A nanobody against the UPF0102 protein CCAX7_44620

The surface covered by this nanobody centered on a strand of the target, with a helix to one side and a loop at its end. It mixed hydrophobic side chains, charged groups and exposed backbone. The target was the UPF0102 protein CCAX7_44620 from Armatimonadota.

Target sequence: MEINRKAVGDAGEADTIAYLESHGYRMVDANVRPFHDMRRGEIDLIGWHGEYLVFIEVKTRRARSASSSLTPAEAVNAPKRRQLLALAEAYLSLHQLDDIPCRFDVVEVIRRRDGSAQITIIPNAFTGDDA

Starting nanobody: QVQLVESGGGLVQAGGSLRLSCAASGSLSGLPRMGWYRQAPGKQRELVAAIFVSGRINYADSVKGRFTLSRDNAKNTVYLQMNSLKPEDTAVYYCNVIGRNDYWGQGTQVTVSS

This is the structural model for those sequences.
Amino acid sequence: MEINRKAVGDAGEADTIAYLESHGYRMVDANVRPFHDMRRGEIDLIGWHGEYLVFIEVKTRRARSASSSLTPAEAVNAPKRRQLLALAEAYLSLHQLDDIPCRFDVVEVIRRRDGSAQITIIPNAFTGDDA
Amino acid sequence: QVQLVESGGGLVQAGGSLRLSCAASGSLSGLPRMGWYRQAPGKQRELVAAIFVSGRINYADSVKGRFTLSRDNAKNTVYLQMNSLKPEDTAVYYCNVIGRNDYWGQGTQVTVSS
């Protein structure tokens, strides 16, 4: 068994997981490196939503920005999309989860100075064809 | 179907310890997410601790440093060691397992007297 040494006790992550669960997600994994290689990246959060296994990228920003919610293109660039697709494929293979519906969501977390956060879910932010 | 067998609840004085266990049996795919929720009377059910598929553990802030979750993968069993118990920890504790579906135990009462 492997434990992700950098994610233990992250209060911001716990708030994000709680928010997702209050919106019908069943969260099953976090900070996963299917290749066991820091350079090949990690999947931030994984959960079920409806019949879909959902791979979730979390983007944290500070409230000082006047900008509105991210568009899907602003949330995940093409190199990152390709990386996430490879990570997701490896995860599915590791757990013998062939032939199930999957999708990729983005979660935007806007942090305020008082420690609170505004959380926005961008479902189905990209597909395998977008890579 | 997955069946959950919970044990270890009971009455304990403040400052004491209890150890809960939950054994999952039946058709369970992979390494499921397993953990504990609790519900005090008149309150919403809240997360206590969960161990993710990868082994990462997430704790509620109110129990960090006092409770320790562990898992025995060979037995599909999760344990919650509860130390330094407070009256505020009084609740029904529910085992939760996410595998193919979302499964809940029947609950075990933990009562912490002052």

All structures and binding outcomes here were computed, not measured. Residues are numbered sequentially along each chain, without an antibody numbering scheme.

At the start, the binder's CDR2 lay along target residues Val28 to Asn31, its CDR1 reached target Glu21, and its CDR3 touched target Arg26. Each trial mutated the best design so far, the baseline, and was compared with it.

Trial 1. F52Y and S54N, both in CDR2, ranked lower than the start. Binder Phe52 had rested on target Ile17, Val28, Asp29 and Ala30, whereas tyrosine lost Ile17 and Ala30. Binder Asn54 kept the serine's hydrogen bonding to target Asp29 and also reached the Ala30 backbone. A hydroxyl may have suited the ring's largely nonpolar site poorly, but the mutations were not separated.

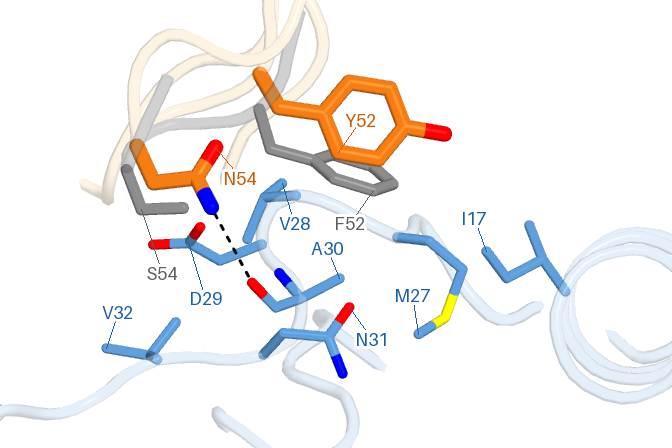
F52Y and S54N near target Ile17, Val28, Asp29 and Ala30, with old side chains gray, new ones orange and target residues blue. In every panel, a dashed line is a polar contact in that particular model; a bond that most other predictions lack is treated as absent in the text.

Trial 2. F52I was predicted to impair binding severely. With isoleucine in place of the ring, the binder could not be placed reliably on the target. Isoleucine is hydrophobic too, so the site between target Ile17 and the strand probably needed the reach and flat shape of phenylalanine.

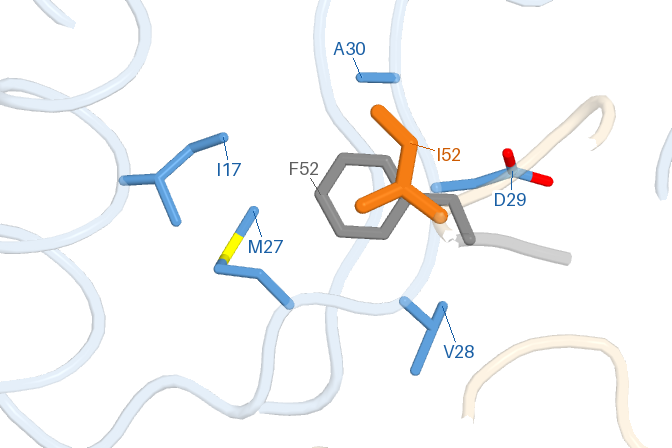
F52I laid onto the earlier design's pose, near target Ile17 and Met27 to Ala30.

Trial 3. I51F with R56K, in CDR2, left the ranking about unchanged and was not kept. Binder position 51 had no stable target contact with either residue. Binder Arg56 had formed a salt bridge with target Glu13 and a hydrogen bond with Asn31, while lysine only grazed Ala30 and Asn31. The salt bridge may have been worth little, although binder Leu31 gained contact with target Val28 and could have compensated.

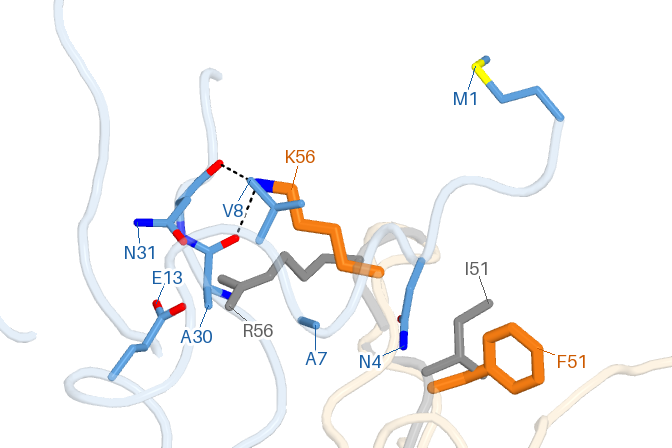
R56K and I51F, with target Glu13, Ala30 and Asn31 among the residues drawn.

Trial 4. P32Y in CDR1 and N58V in CDR2 ranked higher and became the baseline. Neither old residue had held a steady contact. Afterward, binder Tyr32 just brushed target Val28 and binder Val58 still had no consistent partner, so direct contacts explained little. Binder Leu31, however, now leaned on target Trp48 and hydrogen-bonded to it through the backbone. Replacing the neighboring proline may have let CDR1 settle differently.

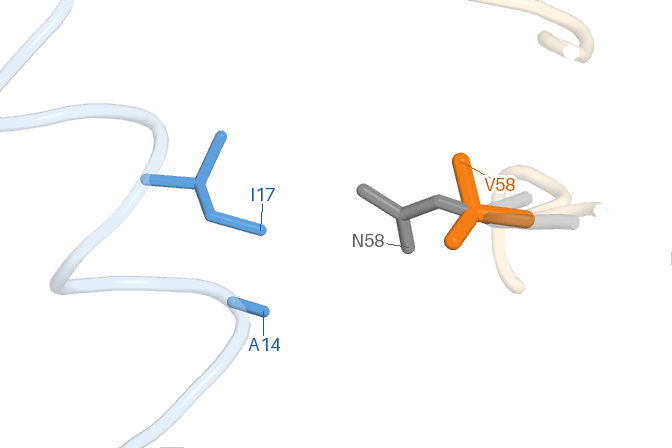
N58V near target Ala14 and Ile17.

Trial 5. L31A in CDR1 with I98T in CDR3 was predicted to impair binding. Binder Leu31 had nestled among target Trp48, Leu53, Tyr91, His95 and Leu97. Alanine kept the backbone bond to Trp48 and touched Val28, but left that cluster unfilled, and the binder shifted. Binder Thr98 met target Arg26 as isoleucine had, making the lost leucine the likelier cause.

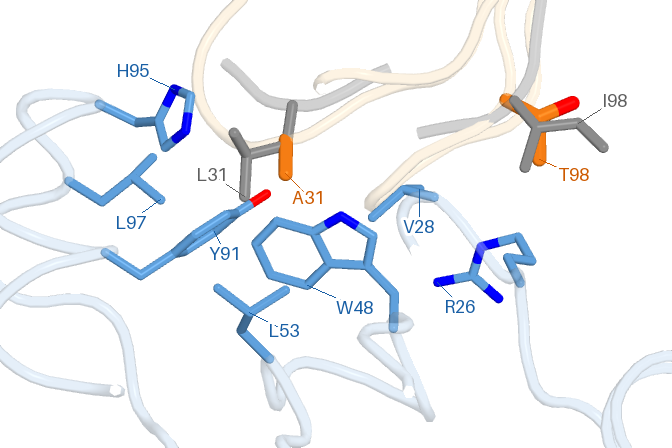
L31A and I98T near target Arg26, Trp48, Leu53, Tyr91, His95 and Leu97.

Trial 6. R56S was predicted to improve binding and was carried forward. Binder residue 56 gave up the salt bridge to target Glu13 and the bond to Asn31, and hydrogen-bonded to the Ala30 backbone instead. Elsewhere, binder Arg33 gained contact with target Val28, while binder Leu31 lost its backbone bond to target Trp48. An exposed salt bridge competes with water, and a short polar side chain may have fitted the end of the strand better.

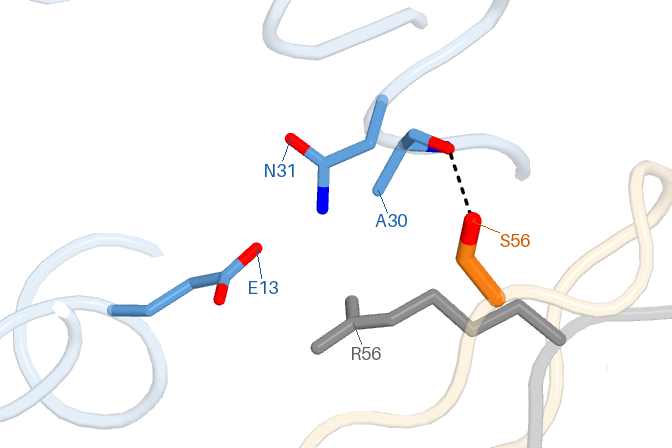
R56S near target Glu13, Ala30 and Asn31.

Trial 7. S54K with R100K ranked far lower. Binder Ser54 had bonded to target Asp29 through both side chain and backbone. Lysine lost the side-chain bond and, despite its charge, formed no salt bridge there, though it reached the target Asn31 backbone. In CDR3, binder Lys100 kept the arginine's contacts with target Arg26 and Trp48 and added a salt bridge to Glu51. That did not rescue the design, perhaps because the serine's bond mattered more, and binder Tyr37 also lost its bond to target Glu21.

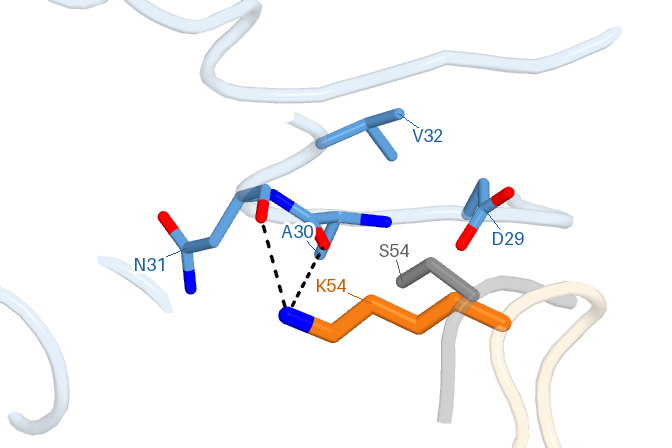
S54K near target Asp29, Ala30, Asn31 and Val32.

Trial 8. L31M made no appreciable difference to the ranking, so the baseline stayed. Like the leucine, binder Met31 lay against target Trp48, Leu53, Tyr91, His95 and Leu97, missing only Val28. The cluster appeared to accept either bulky nonpolar side chain.

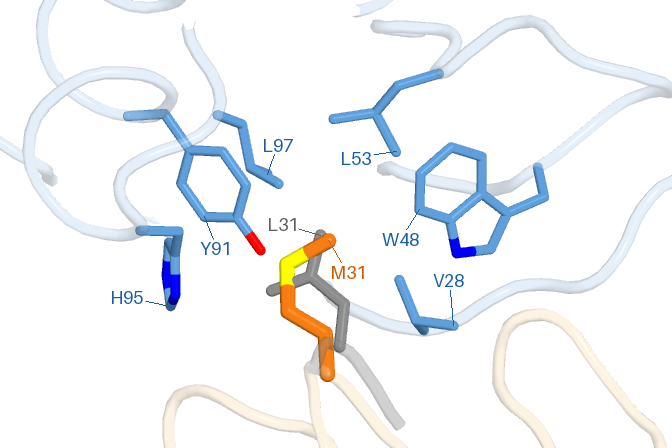
L31M near target Val28, Trp48, Leu53, Tyr91, His95 and Leu97.

Trial 9. With R33T and S54P, predicted binding fell sharply. No dependable arrangement of the complex emerged. Binder Arg33 had made a salt bridge with target Glu21, bonded to the Met27 backbone and touched Val28. Threonine is short and uncharged, while proline at binder position 54 lacks both the hydroxyl and the backbone NH available for bonding to target Asp29. Either change could have been responsible.

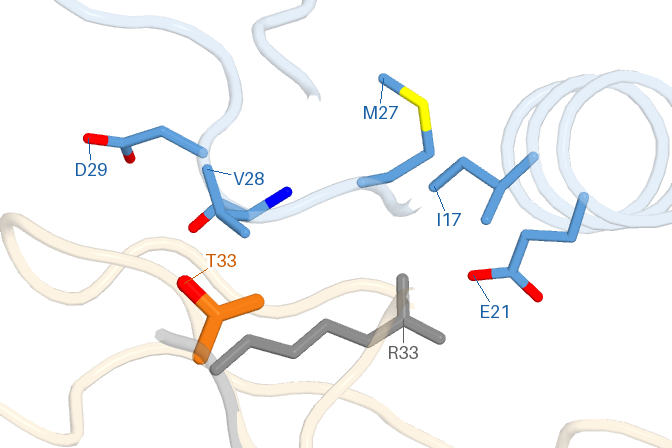
R33T laid onto the earlier design's pose, near target Glu21, Met27 and Val28.

Trial 10. R33V ranked far below the baseline. Binder Val33 still touched target Val28, but the Glu21 salt bridge and the bond to the Met27 backbone were gone. This single mutation suggested that arginine's long, charged side chain tied the target's helix and strand to the binder in a way that nonpolar contact could not replace.

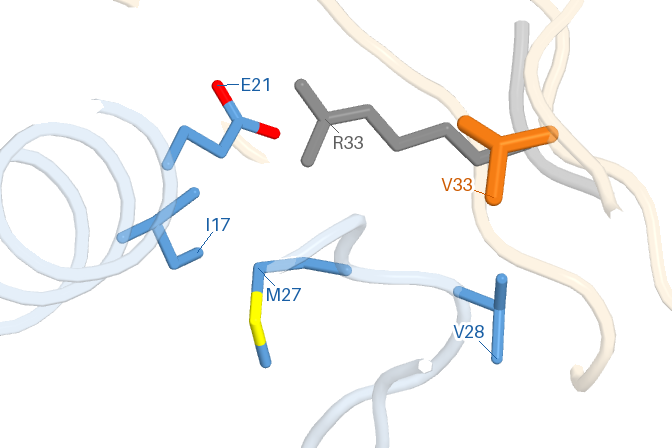
R33V near target Ile17, Glu21, Met27 and Val28.

Trial 11. Y32R with G99Y was predicted to impair binding. Binder Arg32 lost the tyrosine's faint contact with target Val28. In CDR3, binder Gly99 had made a backbone bond to target Arg26, whereas Tyr99 bonded to Trp48 instead. Binder Leu31 also came away from target Val28 and Trp48, so the added bulk may have crowded CDR1.

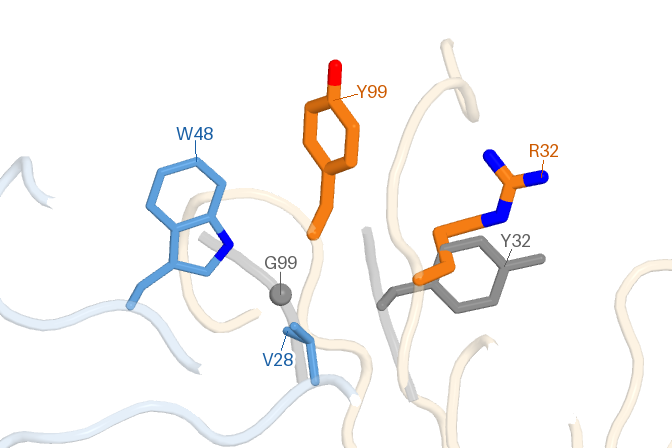
G99Y and Y32R near target Val28 and Trp48.

Trial 12. S56L and R100A together ranked lower. Binder Leu56 could not reproduce the serine's hydrogen bond to the target Ala30 backbone and hardly met that residue. Binder Ala100 retained the arginine's backbone bond to target Arg26 and its contact with Trp48. The binder moved, and its Phe52 lost target Met27. The missing hydroxyl was a plausible cause, though not an isolated one.

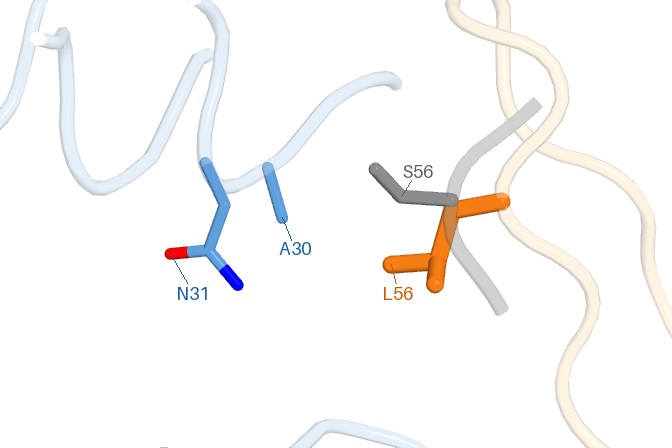
S56L near target Ala30 and Asn31.

Trial 13. L31M with V53N ranked higher, giving a new baseline. Binder Met31 kept all the leucine's partners. In CDR2, binder Asn53 preserved the valine's backbone pairing with target Val28 and traded nonpolar contact with it for a hydrogen bond to Asp29. Binder Ser56 switched its bond to target Asn31, and framework Leu47 of the binder gained target Ile17. Since L31M alone had been neutral, the gain probably came from placing an amide beside the target's aspartate.

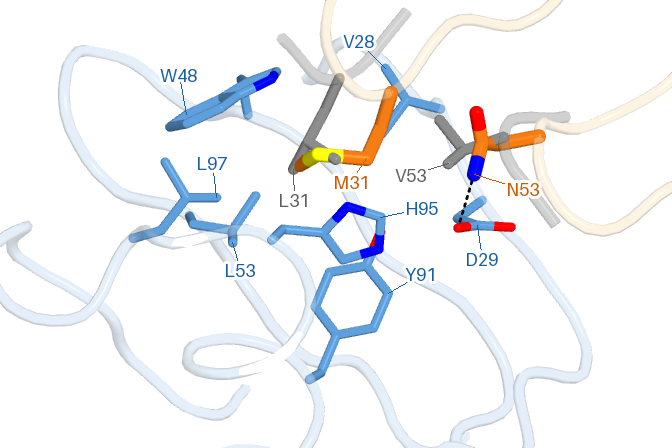
L31M and V53N near target Val28, Asp29, Trp48, Tyr91 and His95.

Trial 14. S56G with Y59F, in CDR2, was predicted to weaken binding. Binder Ser56 had touched target Ala30 and bonded to Asn31, but glycine held no lasting contact. Binder position 59 only skimmed target Ala14 with either ring. Binder Ser54 also lost its bond to the target Ala30 backbone, suggesting that glycine had loosened the loop.

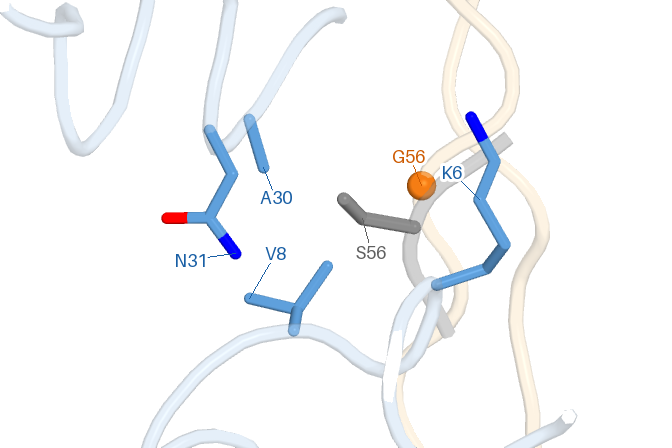
S56G near target Ala30 and Asn31.

Trial 15. Y32L with R33I ranked far lower. The prediction gave no trustworthy placement of the binder. Its Tyr32 had only brushed target Val28, whereas its Arg33 had engaged target Glu21 and the Met27 backbone, which an isoleucine side chain cannot do. Given the result with R33V, losing the arginine was probably enough.

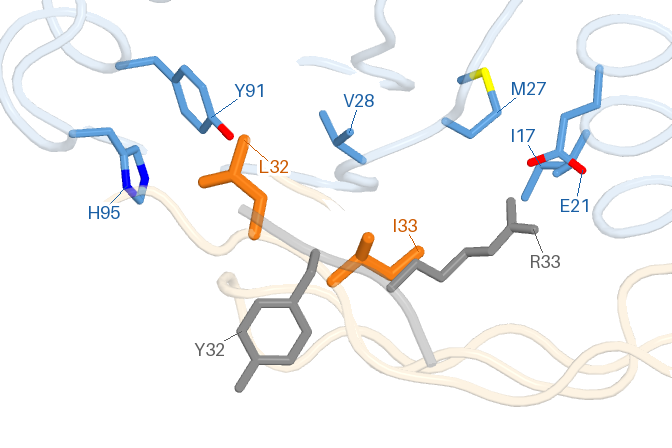
R33I and Y32L near target Glu21, Met27, Val28, Tyr91 and His95.

Trial 16. V58Q and I98K were predicted to impair binding greatly. By now binder Val58 rested on target Glu13 and Ala14, while glutamine made only glancing contact with Ala14 and Ile17. Binder Lys98 kept the isoleucine's contact with target Arg26 and reached Glu21 without forming a salt bridge. Binder Arg33 lost its hold on target Met27 and Val28, so the new positive charge may have disturbed it.

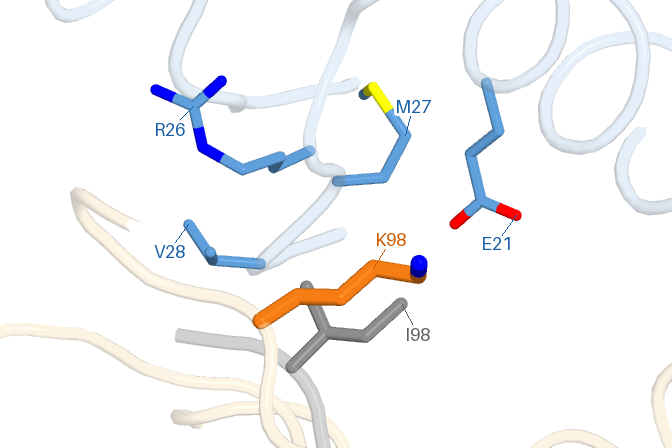
I98K near target Glu21, Arg26, Met27 and Val28.

Trial 17. M31S with F52Y dropped far down the ranking. Binder Ser31 hydrogen-bonded to target Tyr91 and Trp48 but gave up most of the methionine's nonpolar contact. Binder Tyr52 lost target Ile17, as in trial 1, along with Met27. The binder shifted, and new bonds from its Asn53 to target Tyr91 and His95 apparently could not make up for the lost packing.

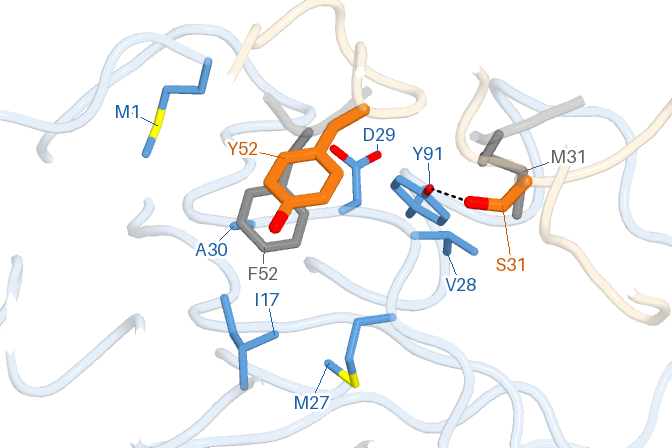
M31S and F52Y near target Ile17, Met27 to Ala30 and Tyr91.

Trial 18. N101T ranked about level with the baseline and was not adopted. Asparagine and threonine at this CDR3 position of the binder both just grazed target Arg26, consistent with a place at the rim of the interface.

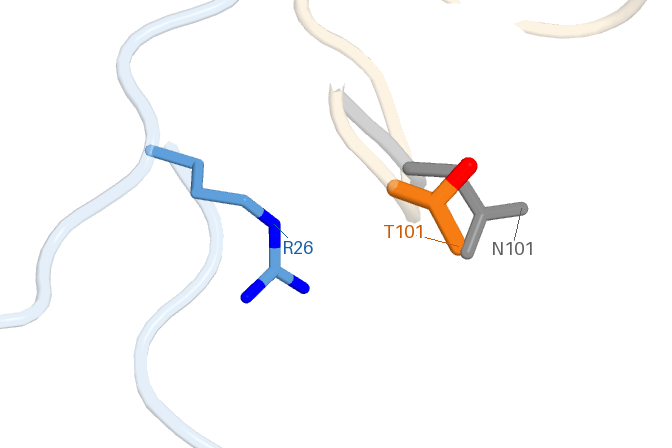
N101T near target Arg26.

The best design overall came from trial 13 and carried L31M, P32Y, V53N, R56S and N58V. It ranked far higher than the start, and its interface was predicted with confidence.

Final nanobody: QVQLVESGGGLVQAGGSLRLSCAASGSLSGMYRMGWYRQAPGKQRELVAAIFNSGSIVYADSVKGRFTLSRDNAKNTVYLQMNSLKPEDTAVYYCNVIGRNDYWGQGTQVTVSS

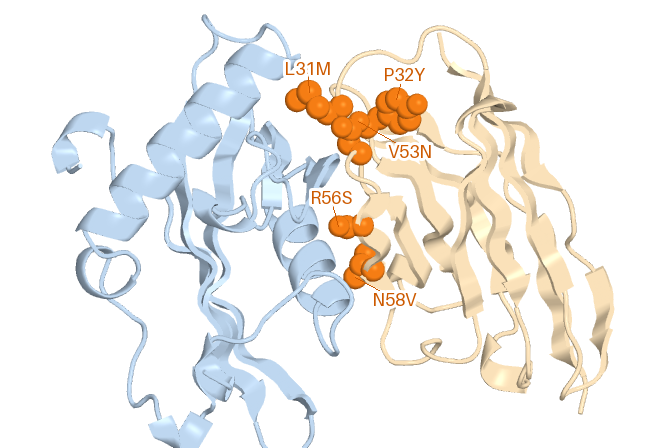
The final complex, with the target pale blue, the binder pale orange and side chains that differ from the start as orange spheres.

So what did this target want? The predictions most clearly favored two binder residues: Arg33, bridging target Glu21 and the Met27 backbone, and Phe52, lying between target Ile17 and the strand. They also favored leucine or methionine at binder position 31, against the target cluster around Trp48 and Tyr91. Along target Val28 to Asn31, they preferred compact polar side chains, namely the binder's Asn53, Ser54 and Ser56. Binder Val58 met the target helix, and binder Gly99 and Arg100 held target Arg26 through their backbones.

The predictions disfavored short, uncharged residues at binder position 33, isoleucine at 52 and a return to arginine at 56. With less certainty, because the mutations came in pairs, they argued against tyrosine at 52 or 99, small residues at 31, lysine or proline at 54, leucine or glycine at 56, and lysine at 98.